# Mutating a helical minibinder against SdhE

The target was SdhE, an FAD assembly factor from Alphaproteobacteria. Its site was a largely helical surface where methionines lay among charged side chains.

Target sequence: MSETPEHRLKRLSMRSMRRGIKEMDIILMRYSEAKLAQMDAAQLDAYEALLEENDQDLYQWVSGQRPAPDALRGLIDDIATTACNR

Starting binder, 65 residues: SNEEDVEYALRKLRYLIRFAEDIDSPELFRRAERLYRRIIKNGKPVEEEIEELFELFEEQLEKLQ

The two are predicted to dock like this:
Amino acid sequence: MSETPEHRLKRLSMRSMRRGIKEMDIILMRYSEAKLAQMDAAQLDAYEALLEENDQDLYQWVSGQRPAPDALRGLIDDIATTACNR
Amino acid sequence: SNEEDVEYALRKLRYLIRFAEDIDSPELFRRAERLYRRIIKNGKPVEEEIEELFELFEEQLEKLQ
């Protein structure tokens, strides 16, 4: 069974708010609120893949403590700009 | 701080309430709205109960697929 685009957005929104680190809850809730509805299918695929990453890694990348992997760098930069005042 | 914790808990619940309406889930709506009102009244976020509601939402969304 395939998921509708509307249901996908709700599922990804909820996954953005269910993180293992409170700071990541806040960051990804802000980012998804600002950007998720504007994403096309390829962008949603990339975002969904990012949500599978470890929360400590995500925080270190978004905060700039460690460089993000090349494949995630563009998206991590957009999150930092959008949700972290960077 | 507890005020920030309450604020974010209420924000999550507002999303759950809206999503419950969108997927026509009266049970999720009622439970999320009750928890929202309880947190407003007593000022205490209840993370485990919010997580249970996220689990319920995910289950109900999967049934629609």

Binder helix 1 ran across target Lys10, Met14, Met17 and Met29, forming salt bridges with target Lys10, Lys22, Asp25 and Glu33. Helix 3 covered the stretch from target His7 to Arg18.

All structures, and all gains or losses in binding, were computed rather than measured. Each variant carried binder mutations made on the template, meaning the best design so far.

## The methionine patch and its borders

Variant 1 had tyrosine in place of Phe19 and valine in place of Phe57. Following these mutations, the target was predicted to be bound less well than by the template. Both phenylalanines had rested against target Lys10 and Met14. The added hydroxyl or the smaller valine may have disturbed that fit, but the variant could not be placed reliably.

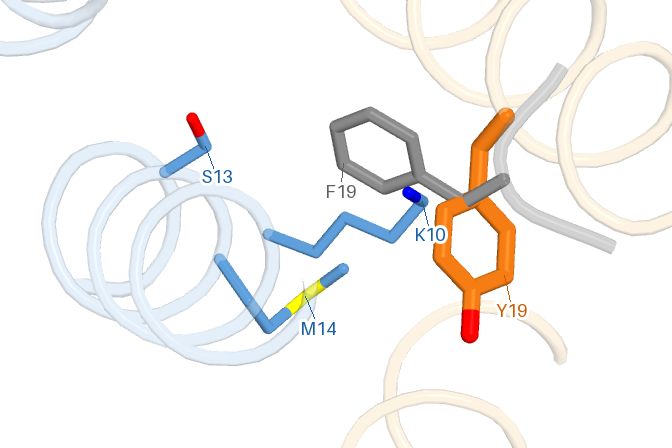
Tyrosine (orange) in place of Phe19 (gray), with target Lys10, Ser13 and Met14 (blue). In every panel, a dashed line is a polar contact in that particular model; the text counts only contacts that most of the models share.

With lysine in place of Tyr15, glutamate in place of Phe57 and glutamine in place of Leu64, variant 2 was expected to be a far inferior binder. Tyr15 had touched target Met17 and Glu33, Phe57 target Lys10 and Met14, and Leu64 target His7. The new contacts were uncertain, though a carboxylate beside target Met14 was one plausible cost.

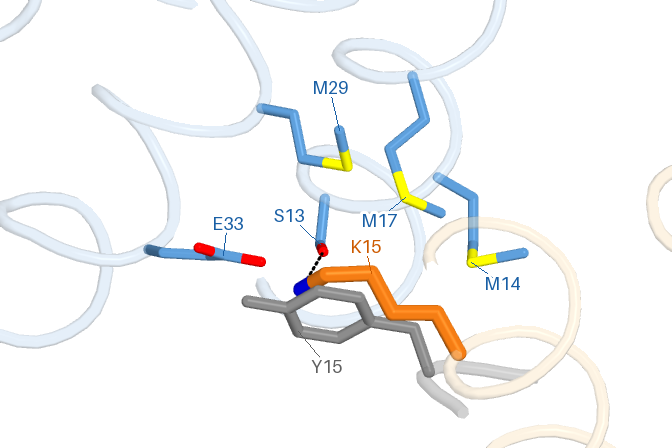
Lysine in place of Tyr15, with target Ser13, Met14, Met17, Met29 and Glu33.

Variant 3 put alanine in place of Leu16, arginine in place of Glu51 and serine in place of Phe54. Its computed binding outlook was strongly negative, and no dependable arrangement emerged. The smaller side chains probably uncovered target Met14, while arginine put a positive charge where Glu51 had paired with target Arg18.

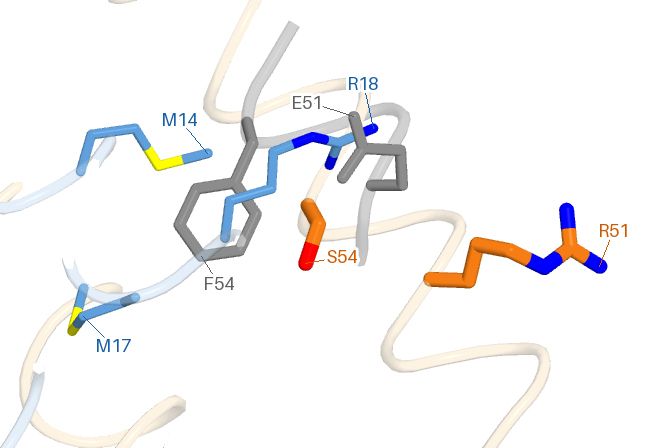
Serine in place of Phe54 and arginine in place of Glu51, with target Met14, Met17 and Arg18.

Variant 4, with arginine in place of Lys12, proline in place of Leu16 and phenylalanine in place of Leu61, showed greatly reduced predicted binding. Leu16 had met target Met14, and Leu61 target His7 and Arg11. The new interface was unresolved, but proline lacks a backbone amide hydrogen and may have disrupted helix 1.

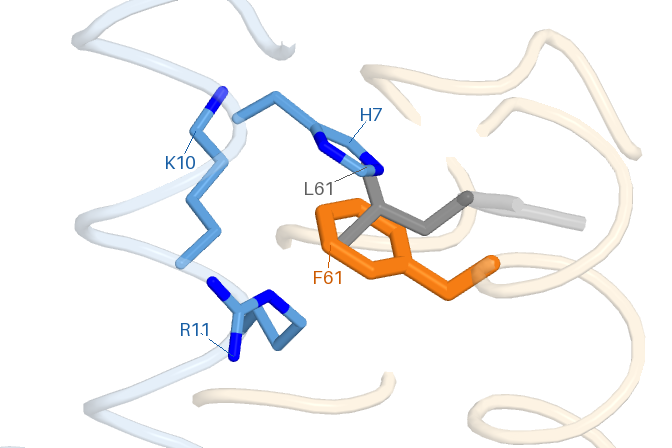
Phenylalanine in place of Leu61, with target His7, Lys10 and Arg11.

Tyrosine in place of Arg11, aspartate in place of Lys12 and tyrosine in place of Phe54 were evaluated as variant 5, and the prediction was highly unfavorable. Binder Arg11 and Lys12 had paired with target Glu33 and Asp25, respectively. Losing both positive charges presumably suited this acidic edge poorly, although there was no trustworthy model to inspect.

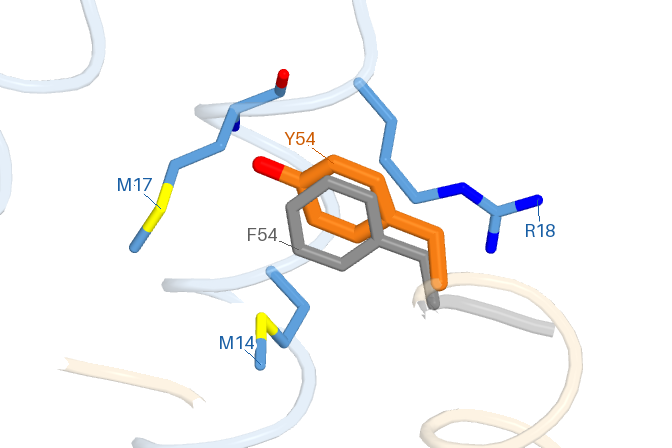
Tyrosine in place of Phe54, laid onto the template's pose, with target Met14, Met17 and Arg18.

Variant 6 had arginine in place of Lys12, asparagine in place of Tyr15 and histidine in place of Gln65. The complex was predicted to be less stable, and its geometry was unclear. The original residues had hydrogen-bonded to the target's Met17 backbone, Glu33 and Glu3, respectively, and altered reach could have spoiled any of these bonds. The starting design remained the template.

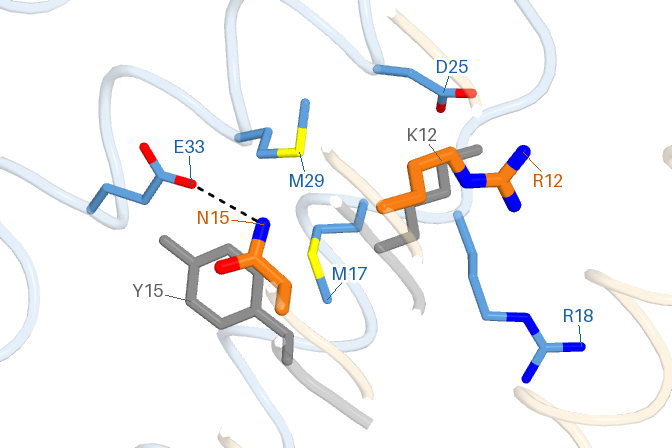
Asparagine in place of Tyr15 and arginine in place of Lys12, with target Met17, Asp25, Met29 and Glu33.

## The charged rim

Variant 7 carried lysine in place of both Tyr15 and Tyr36. The target was predicted to be bound better than by the template. Binder Lys15 kept the contact with target Met17, reached Met29, and turned the hydrogen bond to target Glu33 into a salt bridge. Lysine's hydrocarbon stem and charged tip seemed suited to this boundary, which suggested that variant 2 had suffered from its other mutations. Position 36 made no lasting target contact, but an indirect contribution remained possible. This variant became the template.

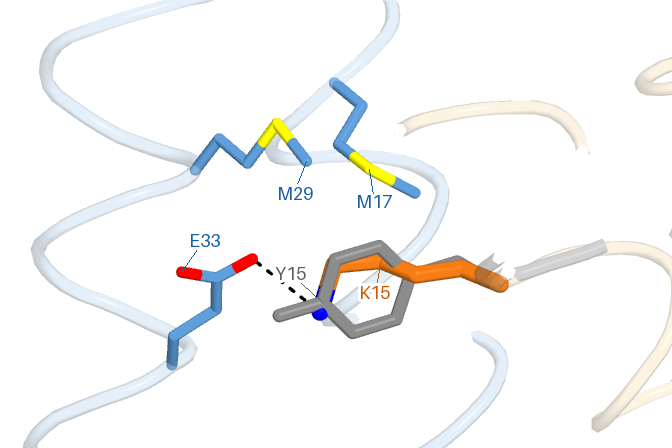
Lysine in place of Tyr15, with target Met17, Met29 and Glu33.

With arginine in place of Tyr8, glycine in place of Glu51 and aspartate in place of Glu55, variant 8 was expected to be a superior binder. Binder Arg8 stayed against target Ile26, exchanged Met29 for Lys22, and paired with target Asp25. Target Arg18 lost its salt bridges to binder positions 51 and 58, but gained one to Asp55 and a hydrogen bond to the Gly51 backbone. The rearranged charge pairs may have fitted better overall. All three mutations were carried forward.

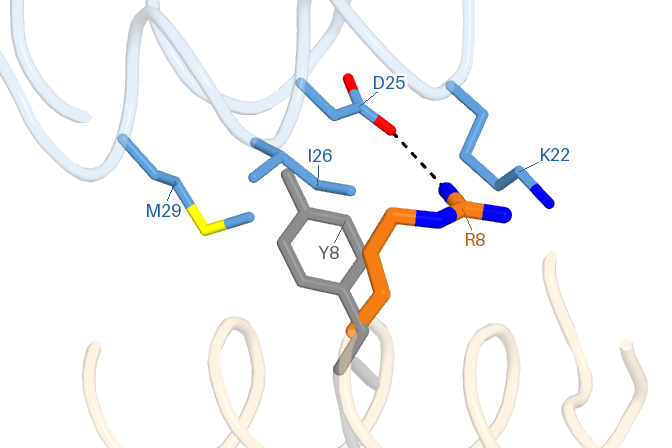
Arginine in place of Tyr8, with target Lys22, Asp25, Ile26 and Met29.

Variant 9 put tyrosine in place of Phe19 and aspartate in place of Ile23. Its predicted binding outlook was strongly negative. Tyr19 hydrogen-bonded to target Ser13 and touched Met14, and Asp23 paired with target Lys10. However, binder Asp22 lost its hold on that lysine, so the salt bridge had merely moved. The contacts did not explain so large a drop; partly burying polar groups may have contributed.

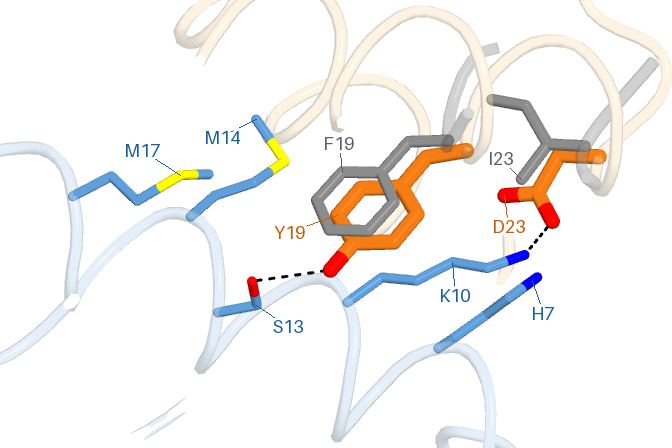
Tyrosine in place of Phe19 and aspartate in place of Ile23, with target Lys10, Ser13 and Met14.

## Along binder helix 3

Variant 10, with lysine in place of Phe29 and leucine in place of Glu58, showed improved predicted binding. Glu58 had lain against target Met14, whereas Leu58 leaned on target Arg11. Binder Leu16 and Phe19 now touched target Met14, and binder Arg8 reached target Met29. Removing a carboxylate that no longer paired with the target may have let the interface settle. Binder Lys29 stayed off the target, and both mutations entered the template.

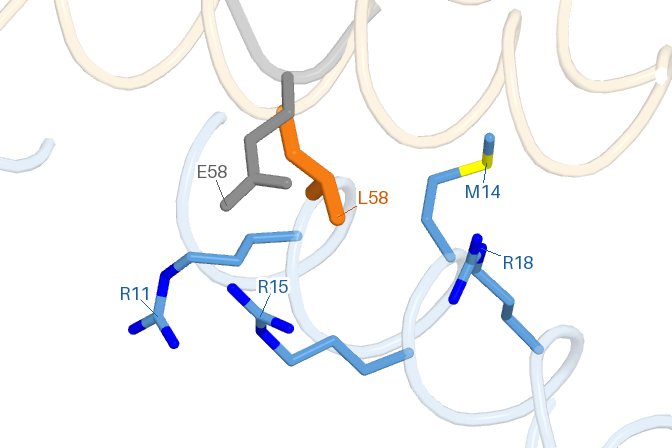
Leucine in place of Glu58, with target Arg11, Met14, Arg15 and Arg18.

Tryptophan in place of Asp55 and serine in place of Leu61 were evaluated as variant 11, and the computed call was highly unfavorable. Trp55 gave up the salt bridge to target Arg18 and found no steady partner. Ser61 hydrogen-bonded to target His7 but lost leucine's packing there and on target Arg11. Binder Leu64 also left that histidine, and a new contact from Gln65 apparently did not compensate.

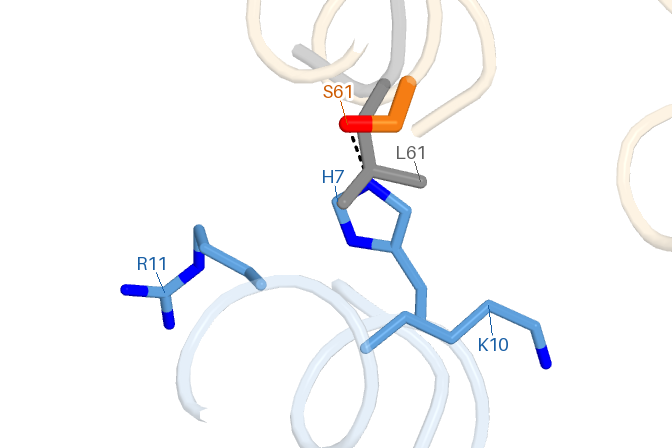
Serine in place of Leu61, with target His7, Lys10 and Arg11.

Variant 12 had lysine in place of Arg11, glutamate in place of Ile40 and leucine in place of Phe54. The complex was predicted to be more stable. Lys11 retained target Met29 and Glu33, Leu54 retained target Met14, Met17 and Arg18, and Glu40 lay outside the interface. Binder Leu58 gained target Met14 and Leu61 gained target Lys10, perhaps because the smaller Leu54 let helix 3 sit closer. Although binder Arg8 lost its bridge to target Asp25 and Lys15 its packing against target Glu33, this became the template.

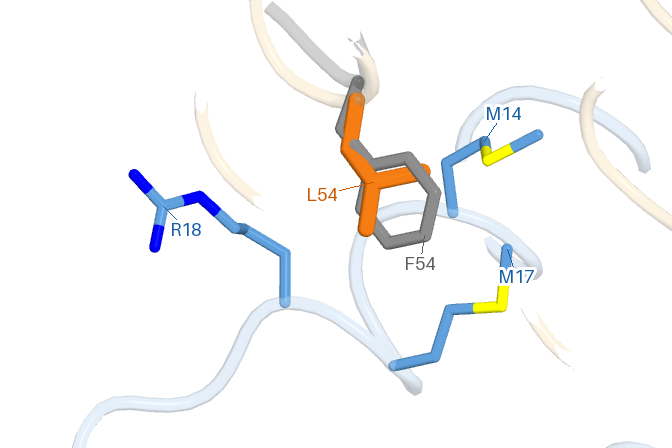
Leucine in place of Phe54, with target Met14, Met17 and Arg18.

## The target's N-terminus and first helix

Variant 13 carried valine in place of both Phe19 and Leu61, and glutamate in place of Gln65. The target was predicted to be bound far less well than by the template. Val19 no longer reached target Ser13, Val61 fell short of target His7 and Lys10, and Glu65 brought a like charge near target Glu3. Binder Leu16, Leu58 and Leu64 also lost contacts, suggesting a general loosening.

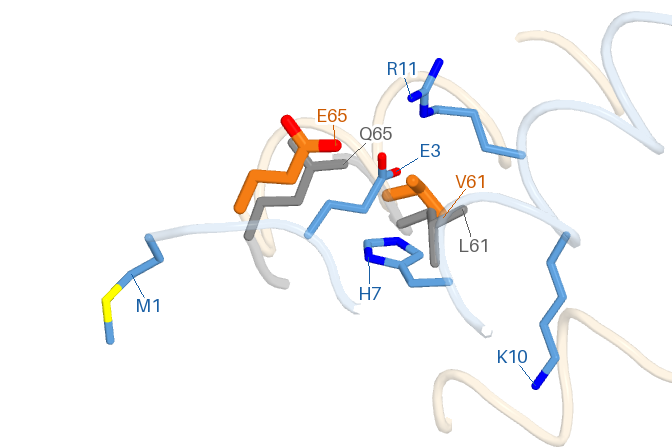
Glutamate in place of Gln65 and valine in place of Leu61, with target Glu3, His7, Lys10 and Arg11.

With leucine in place of Lys12 and asparagine in place of Gln65, variant 14 was expected to be a far inferior binder. Leu12 still touched target Met17, but lost the hydrogen bond to its backbone, the salt bridge to target Asp25 and the contact with target Met29. Asn65 added hydrogen bonds to target Met1, Glu3 and His7, though such bonds near flexible chain ends probably counted for less.

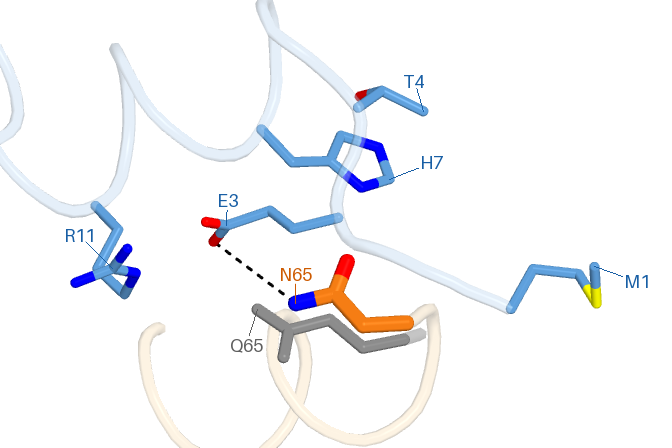
Asparagine in place of Gln65, with target Met1, Glu3 and His7.

Variant 15 put tryptophan in place of both Leu16 and Leu58, and isoleucine in place of Phe19. The modelled binding outlook was strongly negative. All three original residues had surrounded target Met14, so the bulky indoles may have overcrowded it, but no reliable complex was available to confirm this.

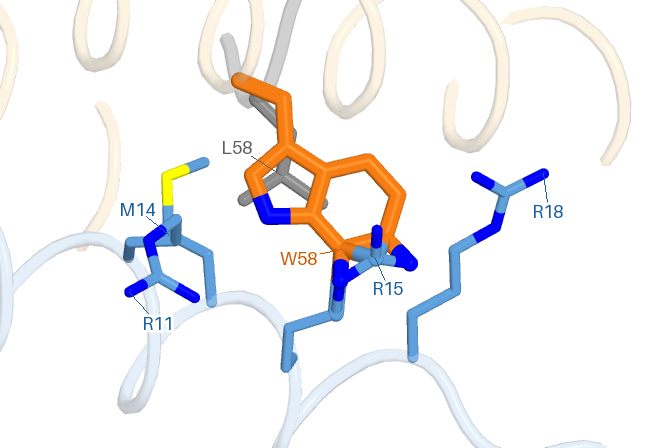
Tryptophan in place of Leu58, with target Arg11, Met14, Arg15 and Arg18.

Isoleucine in place of Phe19 and histidine in place of Leu61 were evaluated as variant 16, and the prediction was highly unfavorable. Ile19 kept only target Met14, and His61 only target His7. Binder Phe57 also left target Lys10, and Leu58 left target Arg11. Uncovering the stems of those basic residues was a likely cost.

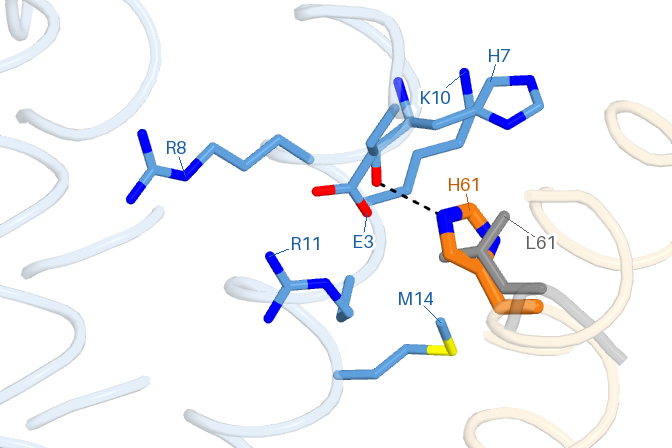
Histidine in place of Leu61, with target His7, Lys10, Arg11 and Met14.

## The whole interface

Variant 12 was the best design overall, with a confidently modelled interface and far better predicted binding than the start.

Final binder: SNEEDVERALKKLRKLIRFAEDIDSPELKRRAERLKRRIEKNGKPVEEEIGELLDLFLEQLEKLQ

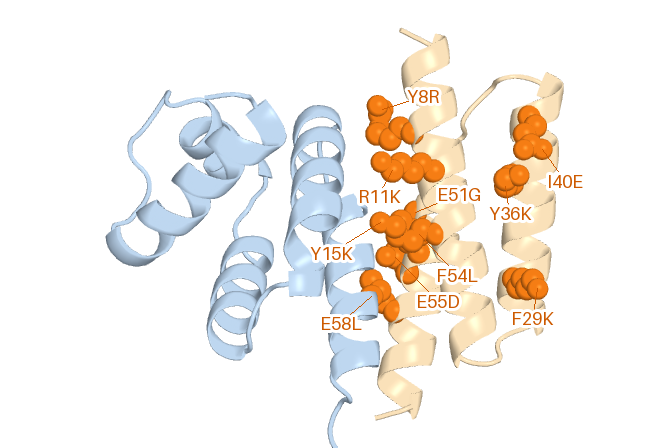
The final complex, with the target pale blue, the binder pale orange and side chains that differ from the start as orange spheres.

Because mutations always came in groups, preferences at single positions remained inferences. The predictions favored a nonpolar center of binder Leu16, Phe19, Leu54, Phe57 and Leu58 around target Met14. Leu61 and Leu64 extended it to target His7, with Leu61 also covering target Lys10 and Arg11.

At the rim, they favored binder Lys12 linking target Asp25 to the Met17 backbone, and long basic side chains at binder positions 8, 11 and 15 lying over the methionines. Binder aspartates at 5, 22 and 55 answered target Lys22, Lys10 and Arg18, respectively.

The predictions argued against replacing binder Lys12, Phe19, Phe57 or Leu61, since every variant that did so fared worse. They also disfavored variants with proline in helix 1, or with very small, polar or oversized residues in the center. Preserving that close nonpolar fit appeared to matter more than adding hydrogen bonds around it.